# An antibody Fv against an immunity protein 35 domain

The target is an immunity protein 35 domain-containing protein from an unclassified Novosphingobium.

Target sequence: MSSRRAPIPPLMLELSKLIVQIYRRQTMRRAFASFLVEKEREMGEHLSLAKGPDRLSTGWVFYYQSRAYVETSSINEMLVGHGPVIVADDGRVIEGSSMDRDPEEMLKR

Starting Fv, numbered sequentially along each chain: VH: EVKLLESGGGLVKPGGSLKLSCTASGITLSEGRQSWVRQIPEKRLEWVASISSLGKARYPDSVAGRFTISRDNVRNILYLQMSSLRSEDTALYYCARGNFLEYWGQGTLVTVSS VL: DIVMTQAAFSNPVTLGTSASISCRSTKSLVFMGVINALYWYLQKPGQSPQLLIYQASNRASGVPNRFSSSGSGTDFTLRISRVEAEDVGVYYCAQLLEYPYTFGGGTKLEIK

A model of the two together, with the target as the first chain:
């Protein structure tokens, strides 16, 4: 004797896919937001997302700057010495250095 | 127009203390990085302190534990508290502003001598 | 610590000719592949330093276009075309990439 699951209606399947996508995006954004809060404390600067998130093969890359630079585009507000930030699909947060230029290579670490 | 003016320099004996002030106009000190840079007479420039916009202080090893940078955001005044002074701290001390050290005061002279 | 190296003196120059001042760092000053955290300052006699060049290639506000800078990574050159008497002073390079911030020893520009 076996019980079979009723097939998921096509509309319910598409809705569940959308809900999973929303969760994945929110989880990734929370991981970056938590990184940025800690980085603000470490650097003593207000920070903002400057570029991204951009999709990688198995993660996302973010670029951050001072809030003043993001808001004004004034080059004298630009911070230097930091690098890209990756949130991998497995949940790792990978911080780059000023020398990192290829986020896909950072994923291999 | 940005203006920076240092004060509080003078003659002090080794082991003594001195507090430098930098008054600022034309900028708000809490909205950027401020630094102290010293110049040994007719010689090199040496960075000695910075304070970030959120108040994070940084120092080189040569002064860490002896110097304290601070800021009064209400009065718009930058400070450098110096303690355990040594003869090698003798220098002209500049207040400087910005991520590029783009504005400098005229300096205040600190002489550490027995 | 990043060490910044400059010669103490430039070759003396005749007014109206070009001068070059070199700066070398012990570590690459590149940020994000294209920005060099290298800065040039002029200290005229009896004055405080003033910013000339930021991020290796950009003139600060009010700096004449006869000042230019080139180089990347660890080797940098400040060039002054048509040297004028007011250009006399000591030229410092600095790295502001990482703490501790460090300055070169300065290069004195002399007129023949």

All structures and binding outcomes described here are computed predictions, and none comes from an experiment.

## Heavy-chain CDR-H2 and the target's Gly44 loop

The first mutant has asparagine in place of heavy-chain Ser53, and computed binding stays about the same. Serine hydrogen-bonds to target Glu45, whereas asparagine only grazes Gly44 and Glu45, so that bond appears to contribute little. The starting design remains the baseline.

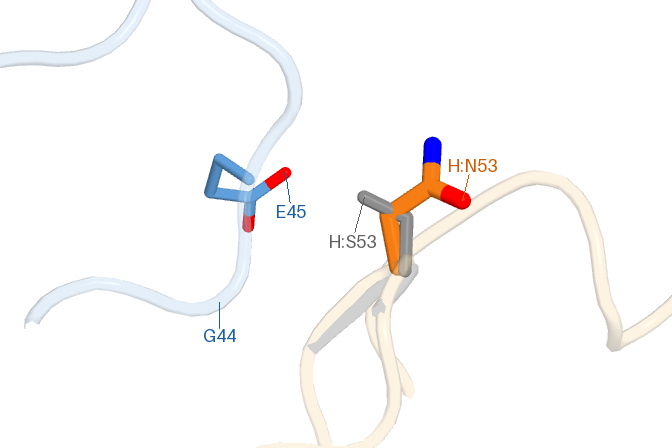
Asparagine in place of heavy-chain Ser53 near target Gly44 and Glu45, with the old side chain gray, the new one orange and the target blue. Throughout, dashed lines are the polar contacts of just the one model drawn; the discussion ignores those that don't recur across predictions.

Tyrosine in place of heavy-chain Ser52, with lysine in place of heavy-chain Arg58, is strongly disfavored by the calculation. In the baseline, Ser52 hydrogen-bonds to the backbone of target Gly44, and Arg58 to that of Glu42. The mutant cannot be placed reliably. A ring may be too large for the serine's site, or lysine may fail to reproduce arginine's bond.

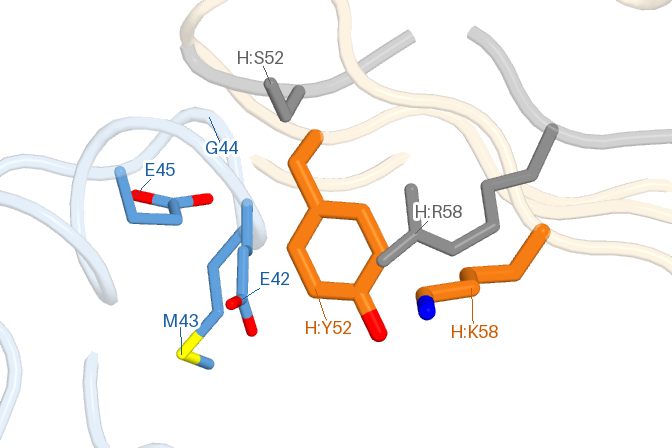
Tyrosine and lysine in place of heavy-chain Ser52 and Arg58, beside target Glu42 through Glu45.

## Side chains of CDR-L1 and CDR-H2

With tyrosine in place of light-chain Phe31 and proline in place of light-chain Ile35, computed binding goes down sharply. Phe31 lies against target Val80, Gly81, His82 and Ser98, and Ile35 against Met78. No dependable complex emerges for the mutant. The added hydroxyl may fit poorly, or proline may distort the loop.

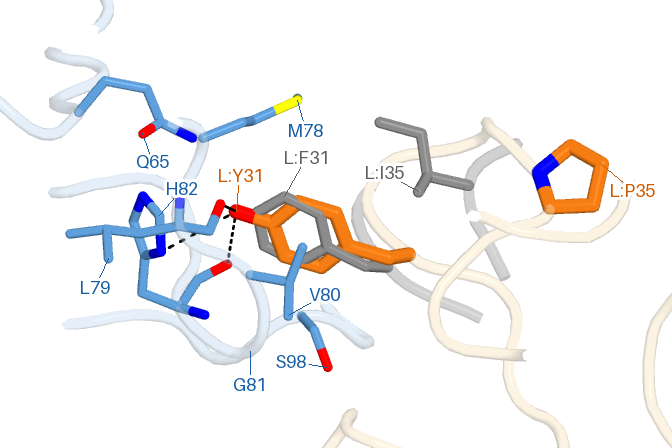
Tyrosine and proline in place of light-chain Phe31 and Ile35, with target Met78 through His82 and Ser98.

Alanine in place of heavy-chain Ser52, with histidine in place of heavy-chain Ser53, is predicted to be harmless, though no improvement. Both serines' hydrogen bonds disappear: alanine still rests on target Gly44, and histidine only brushes the loop. These bonds seem dispensable, so their loss alone is unlikely to explain the earlier Tyr52 mutant. The baseline is unchanged.

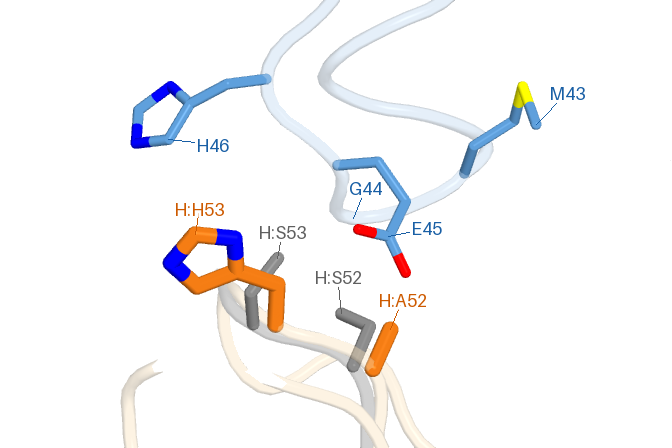
Alanine and histidine in place of heavy-chain Ser52 and Ser53, beside target Met43 through His46.

## Heavy-chain CDR-H3 and the target's Ile75 helix

Serine in place of heavy-chain Phe100, combined with glutamate in place of light-chain Ala37, is predicted to be very harmful. Phe100 covers target Ile75 and Asn76, while Ala37 sits at the edge of Val80. The mutant's position on the target is uncertain. Removing a large nonpolar group and bringing a charge near a valine could each be costly.

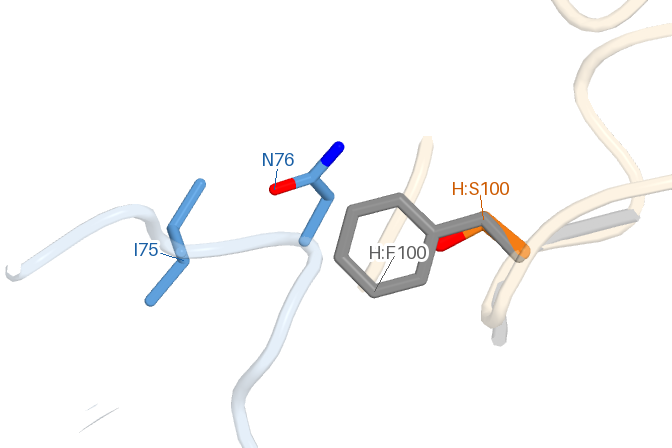
Serine in place of heavy-chain Phe100, overlaid on the baseline's pose beside target Ile75 and Asn76.

Valine in place of heavy-chain Asn99 sends computed binding far down. Asparagine hydrogen-bonds to the backbone of target Asn76, and the mutant finds no convincing fit. Valine presumably gives up that bond while being too short to reach other partners.

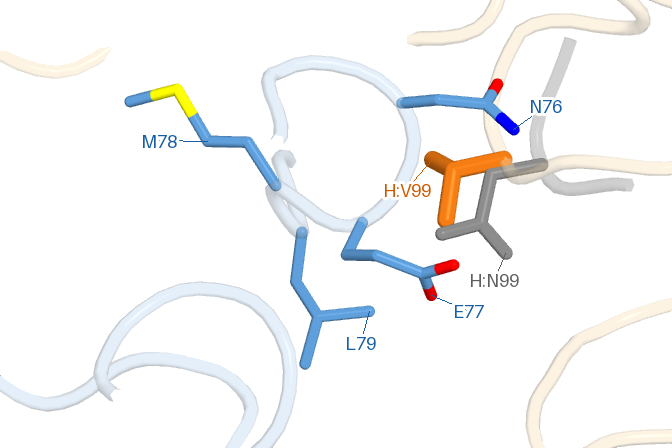
Valine in place of heavy-chain Asn99, near target Asn76 through Leu79.

Threonine in place of heavy-chain Ser52, with tyrosine in place of heavy-chain Phe100, is disfavored by the calculation. Threonine keeps serine's contacts, and tyrosine keeps the ring's packing while adding a hydrogen bond to the backbone of target Ile75. Light-chain Leu97 loses its packing against target Val80, but the contacts do not clearly explain the decline. The starting design is still the baseline.

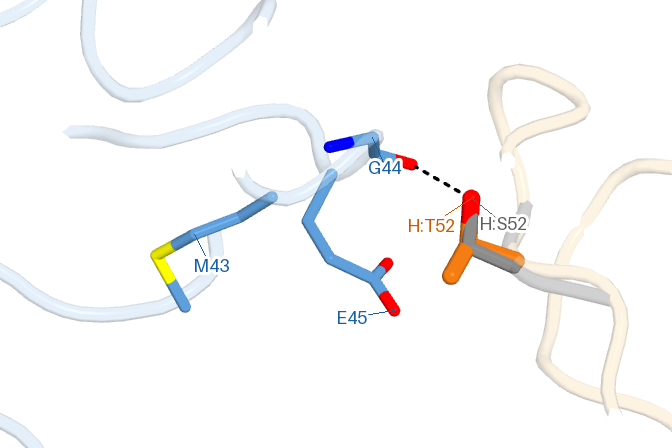
Threonine in place of heavy-chain Ser52, beside target Met43, Gly44 and Glu45.

## Light-chain CDR-L1 at target His82 and Ser98

Phenylalanine in place of light-chain Val30, with leucine in place of light-chain Met32, is predicted to be helpful. Methionine leans on target Tyr63; leucine instead meets Pro84 and Ser98, and its backbone hydrogen-bonds to that of Ser98. Phe30 remains peripheral. Light-chain Phe31 gains contact with target Met78, although heavy-chain Arg33 loses its salt bridge to target Glu45. The loop may be seated better, but neither mutation can be credited alone. Both enter the baseline.

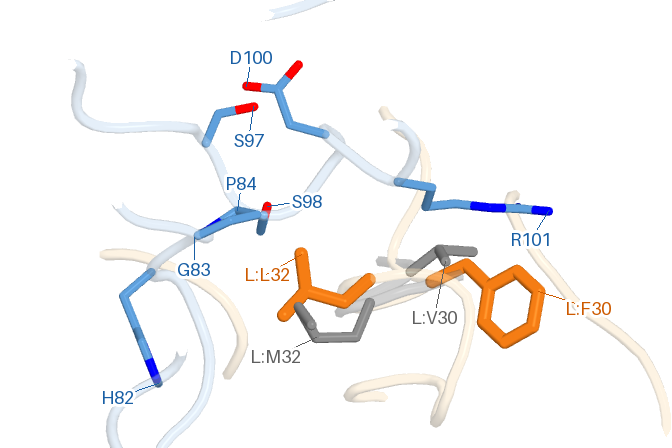
Phenylalanine and leucine in place of light-chain Val30 and Met32, with target Pro84, Ser98 and Arg101.

Methionine in place of light-chain Phe31 is heavily disfavored by the calculation. The baseline ring spans target Met78, Val80, Gly81, His82 and Ser98, and without it no trustworthy arrangement is found. This surface seems to need a flat, rigid group, which a flexible nonpolar chain cannot supply.

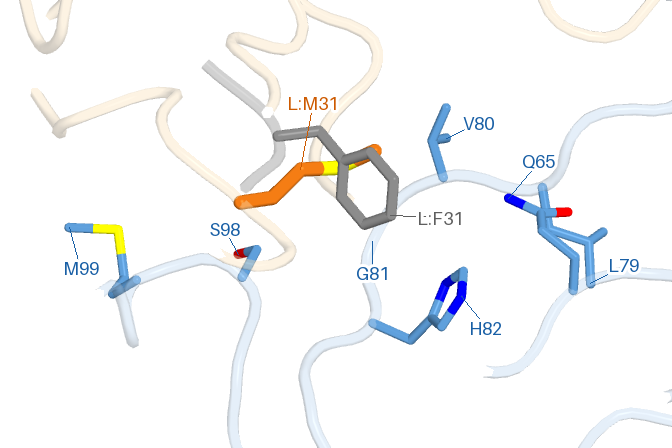
Methionine in place of light-chain Phe31, near target Val80, Gly81, His82 and Ser98.

With tryptophan in place of light-chain Phe31, computed binding goes up. The indole retains contact with target Val80, Gly81, His82 and Ser98, and adds a hydrogen bond to the His82 backbone. Its packing against Met78 lapses, as does that of light-chain Leu32 and Leu97 against target Pro84 and Val80, respectively. A broad ring carrying an NH donor apparently outweighs these losses. Trp31 joins the baseline.

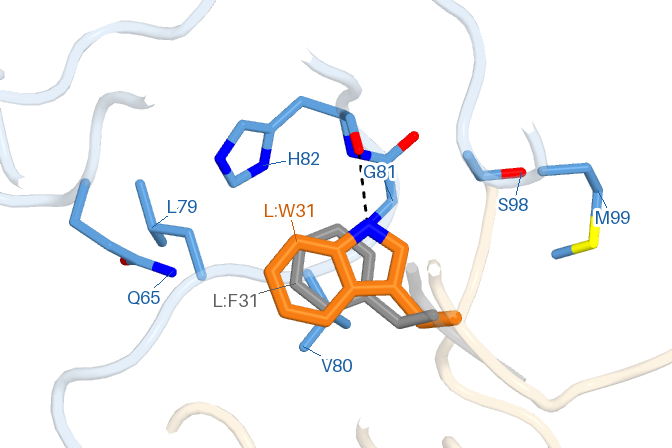
Tryptophan in place of light-chain Phe31, near target Val80, Gly81, His82 and Ser98.

## Heavy-chain positions 99 and 100

Tyrosine in place of heavy-chain Asn99, with methionine in place of heavy-chain Phe100, is favored by the calculation. Tyrosine trades the bond to target Asn76 for one to Glu45 and lies against Glu45, Glu77 and Leu79. Methionine still covers target Ile75 and Asn76, and light-chain Trp31 now reaches Met78. Unlike valine, tyrosine may repay the lost bond by bridging two target segments, though its effect is not isolated. This mutant becomes the baseline.

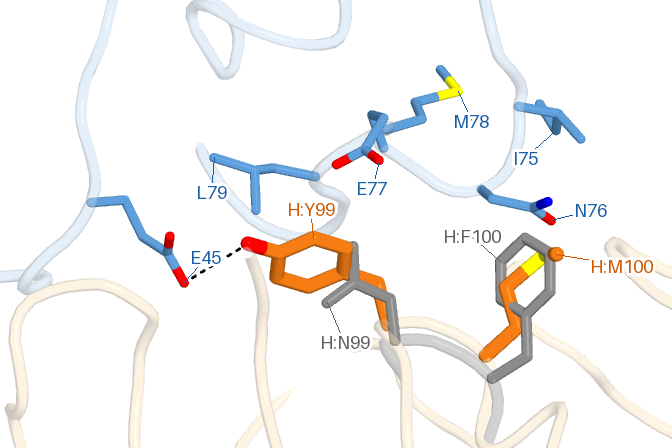
Tyrosine and methionine in place of heavy-chain Asn99 and Phe100, with target Glu45 and Ile75 through Leu79.

## The light-chain loops around target Val80 and Ser98

Asparagine in place of light-chain Ser28, with lysine in place of light-chain Leu32, is predicted to be severely harmful. Ser28 scarcely meets target Met99, whereas Leu32 holds Ser98 through packing and a backbone hydrogen bond. The mutant has no well-defined docking. A charge at the more closely packed position is a plausible cause, but asparagine may also contribute.

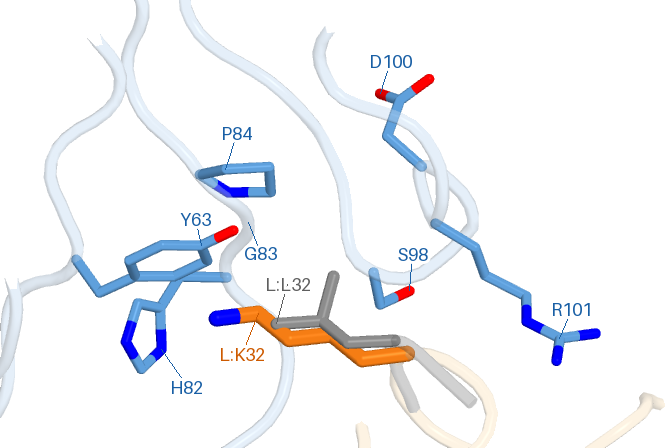
Lysine in place of light-chain Leu32, near target Tyr63, Pro84, Ser98 and Arg101.

When phenylalanine returns in place of light-chain Trp31, computed binding goes down. The ring touches the same target residues but cannot hydrogen-bond to His82. Extra packing by light-chain Ser28, Leu32 and Leu97 does not compensate, which supports a role for the indole's bond. The baseline keeps tryptophan.

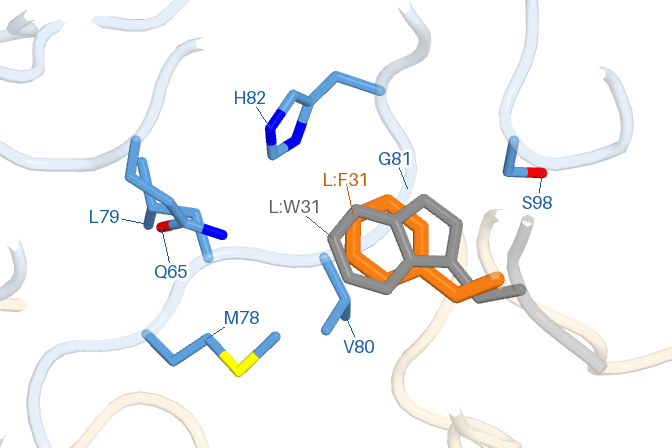
Phenylalanine in place of light-chain Trp31, with target Met78 through His82 and Ser98.

Leucine in place of light-chain Ile35, with threonine in place of light-chain Leu97, is strongly disfavored by the calculation. Leucine still meets target Met78, and threonine rests against Val80 and Gly81, which Leu97 only skims. Heavy-chain Lys56 loses its packing against target Met43, but other contacts appear, including the salt bridge from heavy-chain Arg33 to target Glu45. The contacts do not account for so large a drop.

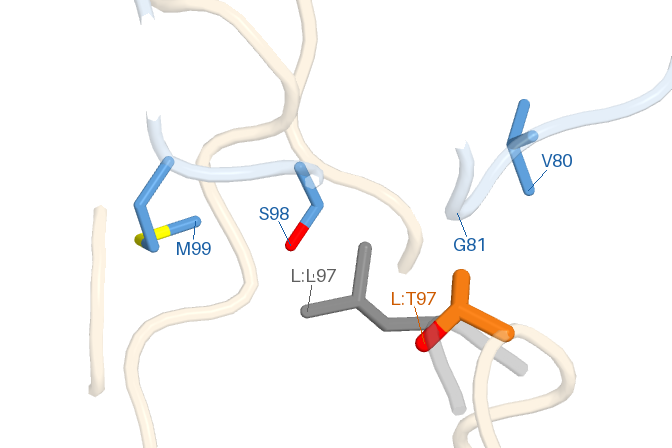
Threonine in place of light-chain Leu97, near target Val80, Gly81, Ser98 and Met99.

With histidine in place of heavy-chain Ser53 and glutamine in place of light-chain Trp31, computed binding falls steeply. In the baseline, Ser53 hydrogen-bonds to target Gly44 and Glu45, and Trp31 covers the surface around His82. The mutant cannot be positioned with confidence. Since His53 is tolerated in an earlier pair, loss of the aromatic ring is the likelier cause.

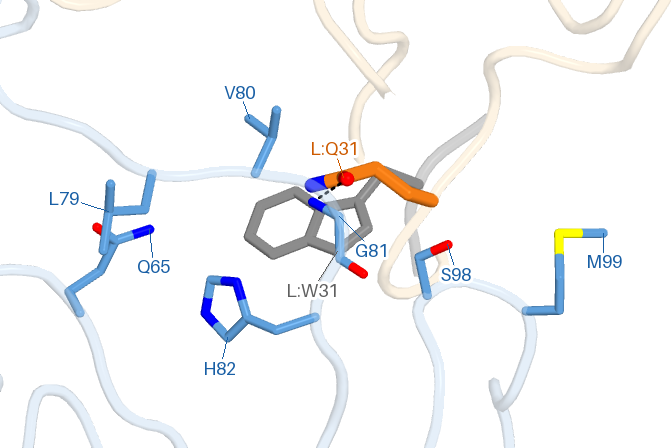
Glutamine in place of light-chain Trp31, near target Val80, Gly81, His82 and Ser98.

## The whole interface

The best design carries light-chain Phe30, Trp31 and Leu32 with heavy-chain Tyr99 and Met100. Its computed binding is far better than that of the starting design, and its interface is modelled with confidence.

Final sequence: VH: EVKLLESGGGLVKPGGSLKLSCTASGITLSEGRQSWVRQIPEKRLEWVASISSLGKARYPDSVAGRFTISRDNVRNILYLQMSSLRSEDTALYYCARGYMLEYWGQGTLVTVSS VL: DIVMTQAAFSNPVTLGTSASISCRSTKSLFWLGVINALYWYLQKPGQSPQLLIYQASNRASGVPNRFSSSGSGTDFTLRISRVEAEDVGVYYCAQLLEYPYTFGGGTKLEIK

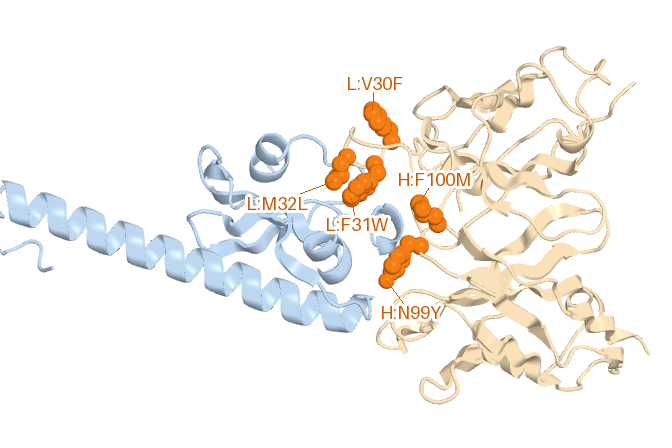
The final complex, with the target pale blue, the binder pale orange and the side chains that differ from the start as orange spheres.

The predictions favor an aromatic ring at light-chain position 31, preferably tryptophan, which covers target Met78, Val80, Gly81 and Ser98 and hydrogen-bonds to the His82 backbone. Beside it, they favor light-chain Leu32 against target Ser98, paired with Phe30. In the heavy chain they favor Tyr99 with Met100: a long, hydrogen-bonding ring reaching target Glu45 and a nonpolar side chain over Ile75, which light-chain Tyr54 and Gln55 also touch.

Heavy-chain CDR-H2 holds target Glu42 through His46, largely through backbone atoms, with Leu54, Lys56 and Arg58 retained. A small residue appears to suit heavy-chain position 52, while position 53 is more permissive.

The predictions argue against methionine at light-chain position 31 and valine at heavy-chain position 99. On the less certain evidence of paired mutations, they also discourage bulk at heavy-chain position 52, serine at heavy-chain position 100, glutamine at light-chain position 31, charges at light-chain positions 32 and 37, and replacing light-chain Ile35 and Leu97.